Mutations in a nanobody against a cryptophyte bromodomain

The starting design was a 117-residue nanobody (VHH), modelled with all three CDR loops against a bromodomain-containing protein from Cryptophyceae.

Target sequence: MSGQKSEWVKKCIGILKVLKNHKHGWVFSEPVDPVKLNIPDYLEIIKKPMDLGTVRTHLDNGTITNPEEFKTNVVLTFDNAMRYNPSNHDVHIMAKTLKEVRTRLVAKLPPVTITIP

Starting nanobody: QVQLVESGGGLVQAGDSLRLSCAASGRSFSGYNMGWFRQAPGKERERVASILARSGSTDYADSVKGRFTISRDNAKRTLYLQMNTLKPEDTAVYYCAAFTPSTQGYWGQGTQVTVSS

Modelled complex:
């Protein structure tokens, strides 16, 4: 069962490869560790931490179940950095750049089919 | 806050090896994703190698794979780049960098590596 991946998942993995291989992408590849970084306010400001490595793990284990959830979590990765860091800091600018790259890439994903009663 | 100082650069001949060190001062060294970058005259700064804080996962530019090895020693607060089989194309100023999605990035001042043919 786990050896075969649907087409939209394969496309999402490809998008992640492009984002991670971008010159700024490595910065966003793992969770922020507020204890090791001595930033105790991080989890007060950032309610749902996310990173590109965790997105890949959630694709692989089925936690992300459709293209819209994928898009939401990738955007969240960059929005968290933009929220926590002032707009003139390098990491804020890097995140904004990657968010723009992501927008072009995700336009190729199929729309999610959701019917709510 | 982190301060980074590179050392170990110099003039060598093609085929030689060289080891760069990057000494970090300040708190939180172990929480940073770290990388080595280089910039040759007239070119953009490029990532040569990176190592992630949490997993220790490494990545390399295609031009250096199999020849360069990045490593870190958190107890000594030092990042290393072992450069084997050096080529004239490796001539550049090499920079150590530390980045997270939650802080402004930090850069060293660089160390010159010159490889003569």
């Amino acid at each position: 069962m786990s050896g075969q991946k649907s087409e939209w998942v394969k496309k999402c993995i490809g998008i992640l490869k492009v984002l991670k291989n971008h010159k700024h992408g490595w910065v966003f590849s793992e969770p922020v560790d507020p204890v090791k970084l001595n930033i105790p306010d991080y989890l007060e400001i950032i309610k749902k931490p996310m990173d590109l490595g965790t997105v890949r793990t959630h694709l692989d284990n089925g936690t992300i179940t459709n293209p819209e959830e994928f898009k939401t979590n990738v955007v969240l990765t960059f929005d968290n950095a933009m929220r926590y860091n002032p707009s003139n800091h390098d990491v804020h600018i890097m995140a904004k750049t990657l968010k723009e790259v992501r927008t072009r890439l995700v336009a190729k994903l199929p729309p999610v089919t959701i019917t709510i009663p | 806050q982190v301060q980074l100082v590179e050392s170990g650069g110099g003039l060598v001949q093609a085929g030689d090896s060289l080891r760069l060190s990057c000494a970090a001062s300040g708190r939180s060294f172990s929480g940073y994703n770290m990388g080595w970058f280089r910039q040759a005259p007239g070119k953009e700064r490029e990532r040569v190698a990176s190592i992630l804080a949490r997993s220790g996962s490494t990545d390399y530019a295609d031009s250096v794979k199999g020849r360069f090895t990045i490593s870190r020693d958190n107890a000594k607060r030092t990042l290393y780049l072992q450069m084997n089989t050096l080529k004239p194309e490796d001539t550049a100023v090499y920079y150590c960098a530390a980045f997270t999605p939650s802080t402004q990035g930090y850069w060293g001042q660089g160390t010159q590596v010159t490889v003569s043919s």

Numbering runs sequentially along each chain and follows no antibody scheme. All structures and effects on binding were computed, and none was measured.

In CDR3, F99 lay against target W26, V27, V91 and M94, while P101 and S102 reached a largely hydrophobic patch formed by target V27, F28, V32, Y42 and Y84. CDR2 hydrogen-bonded to target E30, and CDR1 leaned on target L37. The binder's N33, F37, R47 and S50 gathered around target W26. Each candidate carried one mutation made on the incumbent, the best design up to that point.

Candidate 1. T103Y lowered the predicted affinity. This CDR3 residue hydrogen-bonded to target N85 through its backbone, and tyrosine kept that bond without adding a contact. The ring brought no evident benefit, though the contacts did not explain why it cost anything.

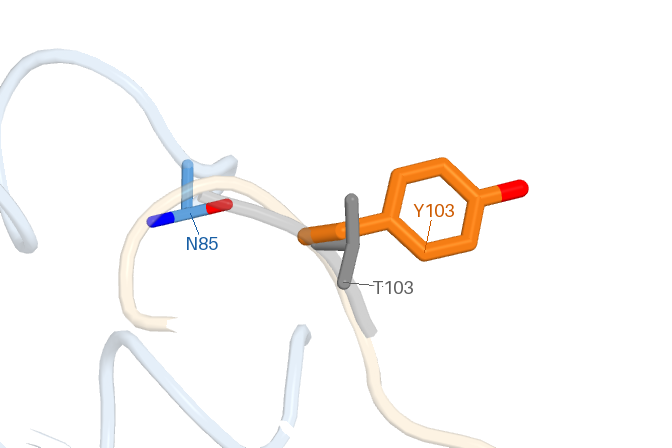
T103Y beside target N85, with the old side chain in gray, the new one in orange and the target in blue. In every panel, a dashed line is a polar contact in that particular model; the text counts only contacts that most of the models share.

Candidate 2. The binder with S102L was a weaker predicted hit than the incumbent. Serine, in CDR3, had rested against target V32, Y42 and Y84. Leucine kept the first two and reached L37 and I39, but lost Y84. Although the surroundings were hydrophobic, a larger, greasier side chain apparently fitted them less well.

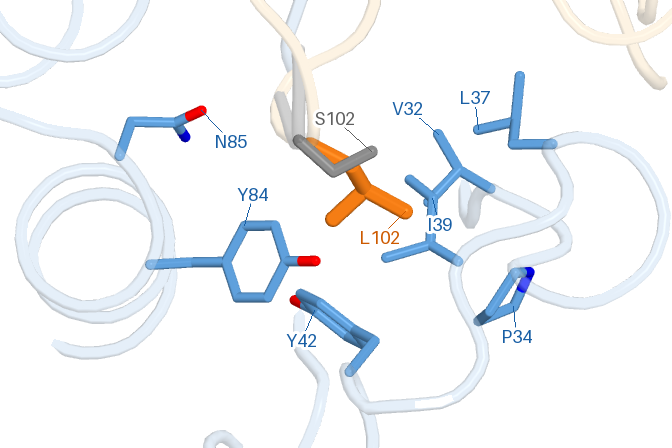
S102L among target V32, L37, I39, Y42 and Y84.

Candidate 3. With S102N in place, the binder appeared to underperform the incumbent by a wide margin. No reliable bound structure emerged to compare with serine's contacts. Asparagine may have been both too large for the spot and too polar to be buried there without hydrogen-bond partners.

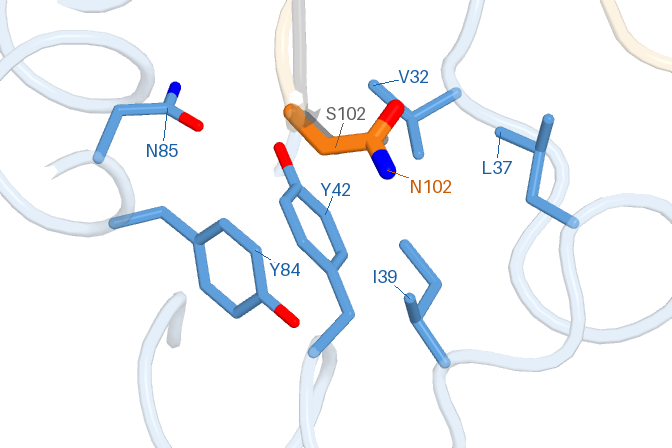
S102N with target V32, Y42, Y84 and N85.

Candidate 4. S102Y reduced the computed affinity. Tyrosine retained serine's contacts with target V32, Y42 and Y84, and in CDR2 the binder's A53 gained a backbone hydrogen bond to target E30, which R54 now also lay against. These contacts did not account for the decline, but a preference for a small residue at 102 would fit all three substitutions.

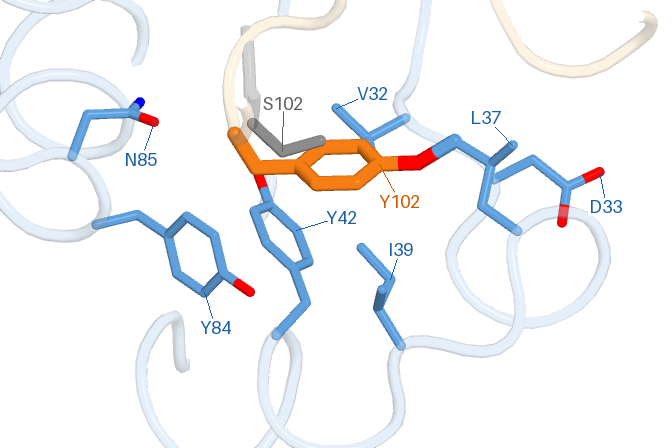
S102Y with target V32, Y42 and Y84.

Candidate 5. G31D gave a predicted hit comparable to the incumbent. The CDR1 glycine had only grazed target K36 and L37, whereas aspartate settled against both, bringing a negative charge near the lysine. Binder R47 gained contact with target K23, and binder R54 with target E30. Meanwhile binder S28 lost its packing against target L37, and binder P101 lost target V27. Gains and losses may have cancelled, and the mutation was not kept.

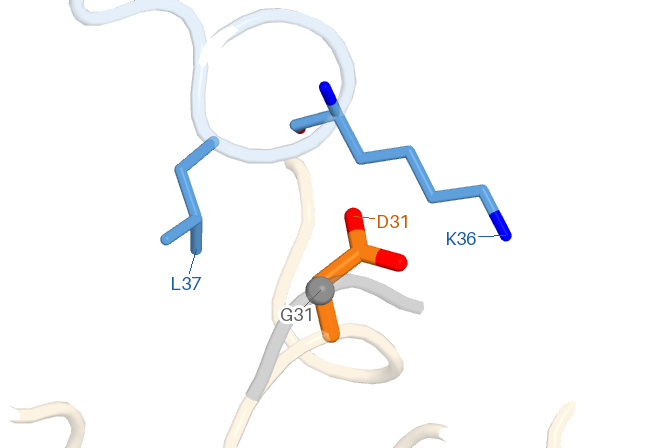
G31D next to target K36 and L37.

Candidate 6. With P101F, the binder was predicted to fall far short of the incumbent. Proline had nestled against target V27, F28 and V32, with its backbone hydrogen-bonded to N85. The variant could not be placed with confidence. Phenylalanine probably overfilled the site, and it also removed proline's constraint on the CDR3 backbone.

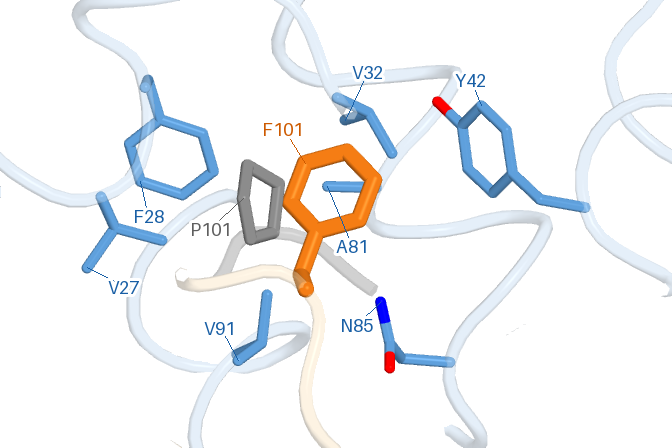
P101F among target V27, F28, V32 and N85.

Candidate 7. S55H sharply lowered the predicted affinity. This CDR2 serine had hydrogen-bonded to target E30 through both its backbone and its side chain, and the histidine variant had no dependable binding geometry. A short hydroxyl suits a nearby carboxylate, and an imidazole ring may have been unable to reproduce that close arrangement.

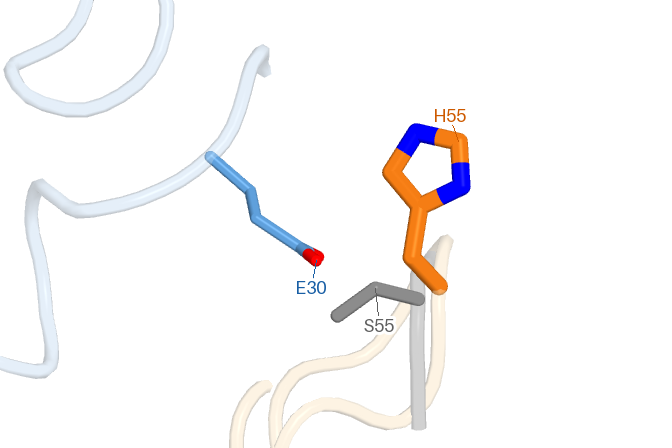
S55H beside target E30.

Candidate 8. The binder with R54K was modelled as about level with the incumbent. Lysine kept the positive charge and the backbone hydrogen bond from CDR2 to target E30, but gave up arginine's contact with target P31. That contact therefore seemed to matter little. The starting design remained the incumbent.

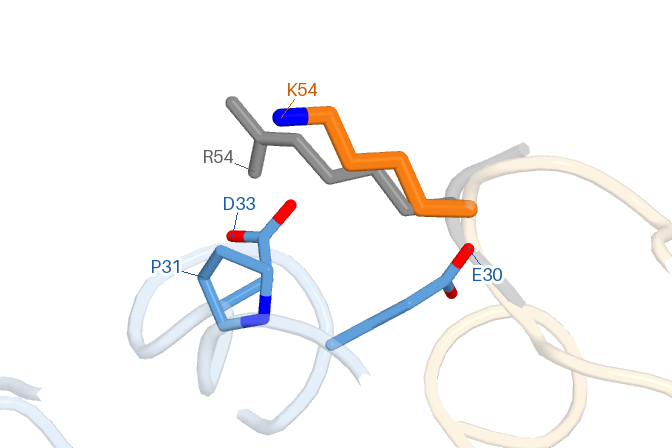
R54K near target E30, P31 and D33.

Candidate 9. With G105A in place, the binder was predicted to outbind the incumbent. This CDR3 glycine had brushed target V91, and alanine lightly touched both D90 and V91. So small a change in contacts hardly explained the gain, although alanine allows fewer backbone conformations and may have steadied the loop. This design became the incumbent, and later candidates carried A105.

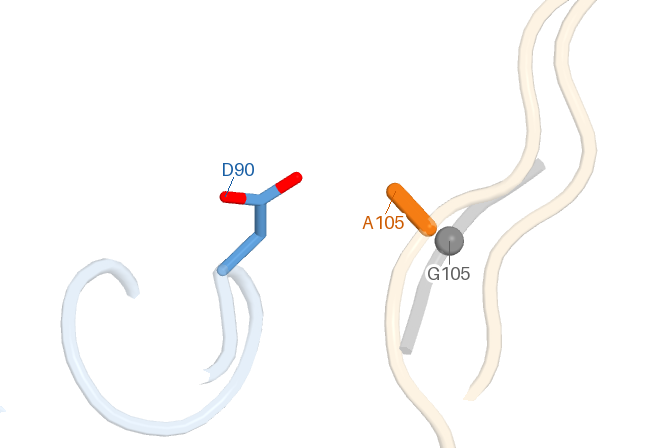
G105A beside target D90.

Candidate 10. Y32D cut the computed affinity steeply. The CDR1 tyrosine had lain against target L37, which aspartate scarcely reached, and binder S28 lost its packing there too. A short, charged side chain was probably a poor substitute for an aromatic ring covering a leucine.

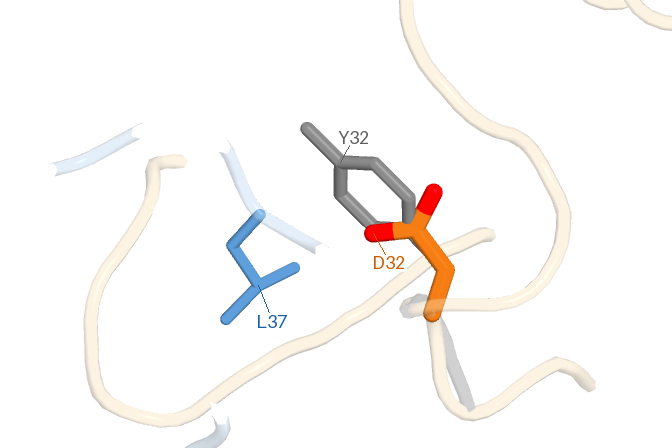
Y32D next to target L37.

Candidate 11. S102R made a much weaker predicted hit than the incumbent, and left the binding mode uncertain. Arginine put a long, charged side chain where serine had met target Y42 and Y84. All four replacements were larger than serine and all fared worse, the polar asparagine and arginine most severely. This suggested a confined site that was especially unforgiving of added polar bulk.

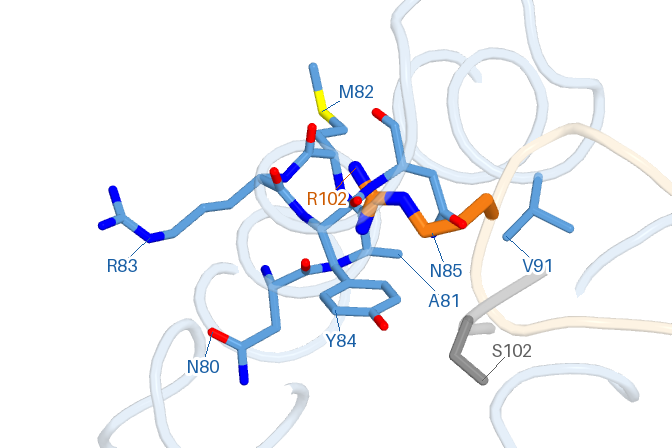
S102R laid onto the earlier design's pose, with target A81, Y84, N85 and V91.

Candidate 12. With T100Y, the binder appeared to trail far behind the incumbent. Threonine had contacted target L37 from between F99 and P101, both closely engaged CDR3 residues. The tyrosine variant yielded no trustworthy complex, perhaps because the ring could not fit without displacing those neighbours.

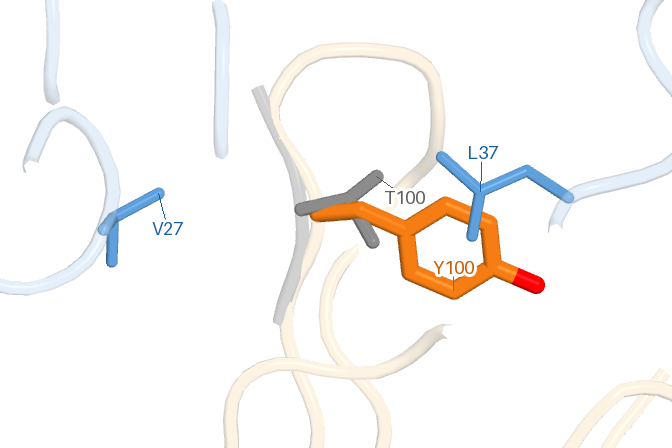
T100Y with target V27 and L37.

Candidate 13. G31N greatly reduced the predicted affinity. Glycine had sat at the fringe of target K36 and L37, and with asparagine the binder's placement became unreliable. Size alone could not explain this, since the similarly sized aspartate had been tolerated, albeit before G105A. Aspartate's charge near K36 may have offset a cost of replacing glycine that the neutral amide could not.

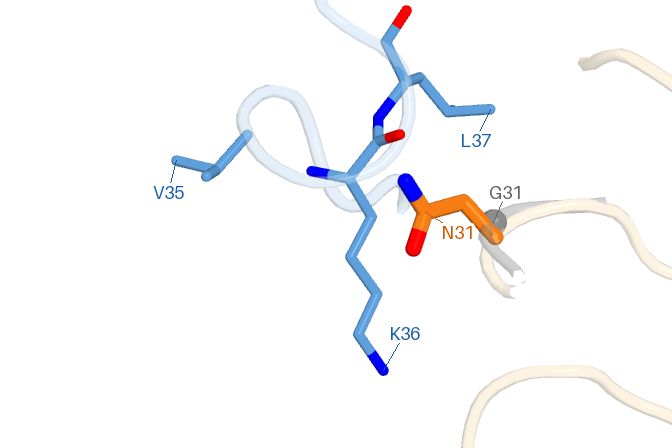
G31N laid onto the earlier design's pose, near target V35, K36 and L37.

Candidate 14. The binder with S55N was a far weaker hit than the incumbent in the prediction, with no convincing bound arrangement. Asparagine can donate hydrogen bonds, yet it did not stand in for serine's pair of bonds to target E30. As with histidine, the length and geometry of the donor seemed to matter.

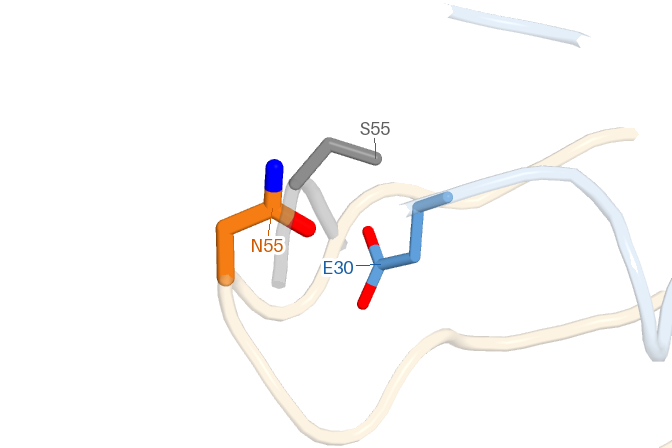
S55N beside target E30.

Candidate 15. With G31F in place, the binder was expected to underperform the incumbent badly. The ring did not turn glycine's glancing contact with target K36 and L37 into a well-defined complex. Like asparagine, phenylalanine added bulk without a negative charge, which fitted the idea that a side chain here needed something to compensate for it.

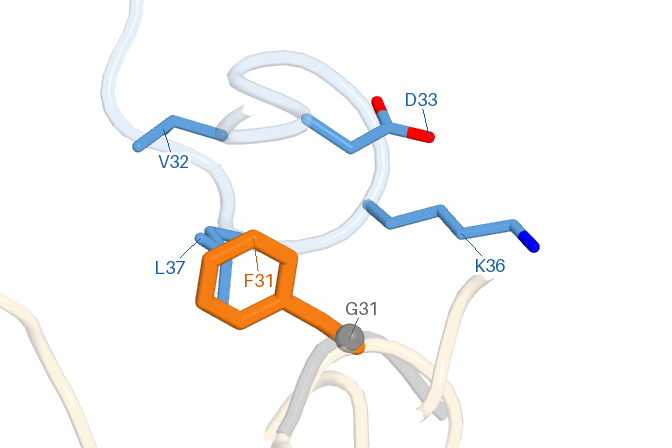
G31F laid onto the earlier design's pose, near target V32, D33, K36 and L37.

Candidate 16. S55L caused a large drop in predicted affinity. Leucine removed the hydroxyl that had bonded to target E30 and offered the carboxylate only hydrocarbon, and the modelled complex was unreliable. Aromatic, amide and aliphatic replacements had now fared alike, pointing to a need for serine's small size and hydroxyl together.

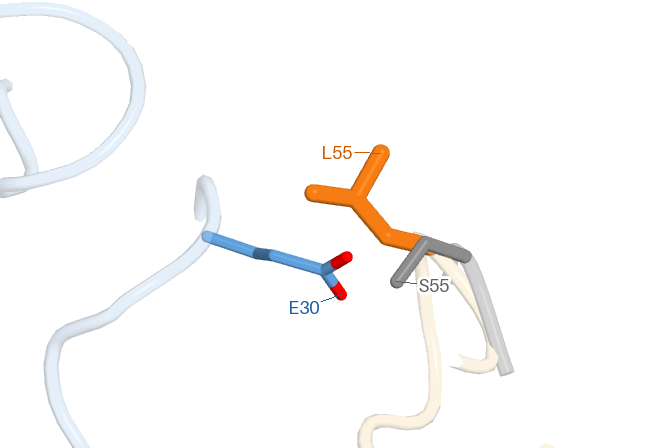
S55L laid onto the earlier design's pose, beside target E30.

Candidate 17. G35R produced a much poorer predicted hit than the incumbent. This glycine, at the end of CDR1, had only skimmed target W26, and the arginine variant found no secure position. With several binder side chains already around the tryptophan, glycine's role may have been to leave room for it.

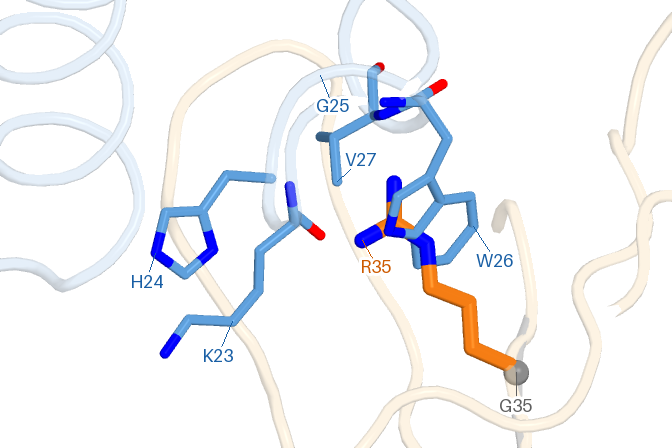
G35R laid onto the earlier design's pose, with target K23, H24, W26 and V27.

Candidate 18. With Q104T, the binder appeared to underperform the incumbent. The CDR3 glutamine had rested against target H89, whereas threonine made only faint contact with H89, D90 and V91. The shorter, branched side chain seemingly lacked the reach to lie along the histidine.

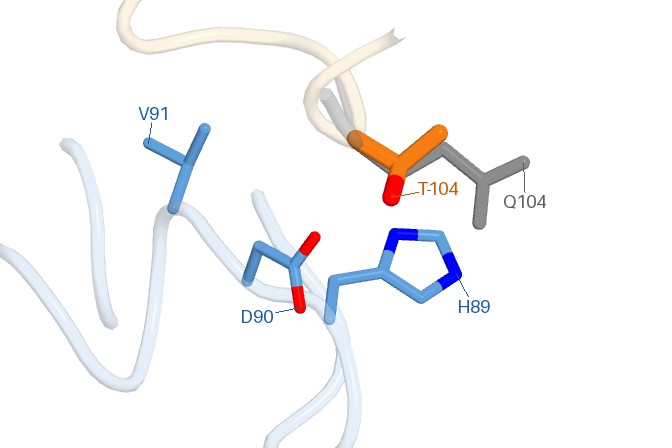
Q104T near target H89, D90 and V91.

Candidate 19. N33Q raised the predicted affinity. Asparagine, in CDR1, had contacted target W26 and hydrogen-bonded to the backbone of V27. Glutamine kept both interactions and also lay against V27, while the backbone of binder A105 gained a hydrogen bond to target D90. The extra methylene probably added hydrophobic contact while still letting the amide reach its partner. This design became the incumbent.

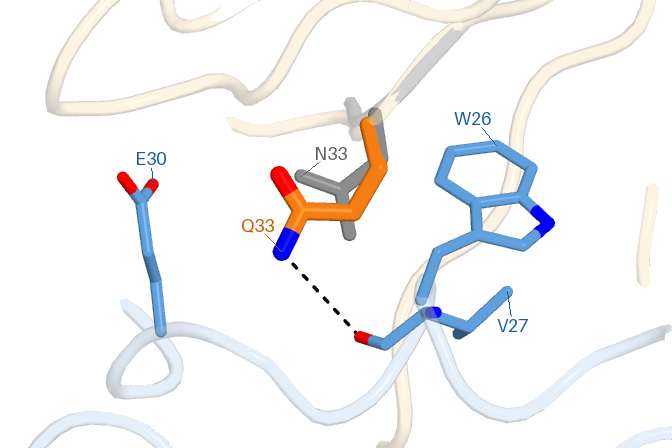
N33Q with target W26, V27 and E30.

The best design overall combined G105A and N33Q. It was predicted to bind far better than the starting design, and its interface was modelled with confidence.

Final nanobody: QVQLVESGGGLVQAGDSLRLSCAASGRSFSGYQMGWFRQAPGKERERVASILARSGSTDYADSVKGRFTISRDNAKRTLYLQMNTLKPEDTAVYYCAAFTPSTQAYWGQGTQVTVSS

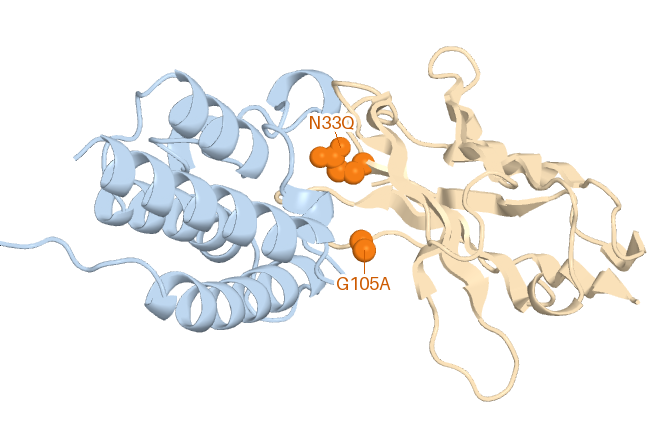
The final complex, with the target in pale blue, the binder in pale orange and the side chains at the mutated positions 33 and 105 as orange spheres.

On this target, the predictions favored a compact CDR3, with proline at binder position 101 against target V27, F28 and V32, and serine at 102 against target Y42 and Y84. Threonine was preferred to tyrosine at 100 and 103, glutamine at 104 reached target H89, and alanine at 105 bettered glycine. Outside CDR3, they favored serine at 55 for target E30, a ring at 32 over target L37, and glutamine at 33 against target W26 and V27, with glycine at 35 leaving space. Binder F99 and the framework residues near target W26 also contributed contacts but were never varied.

Lysine at binder position 54 and aspartate at 31 were tolerated without gain. The predictions argued against extra bulk at 35, 55 and 100 through 103, neutral side chains in place of G31, and shortening Y32 or Q104. Both improvements came from adding a single carbon while keeping the existing interactions.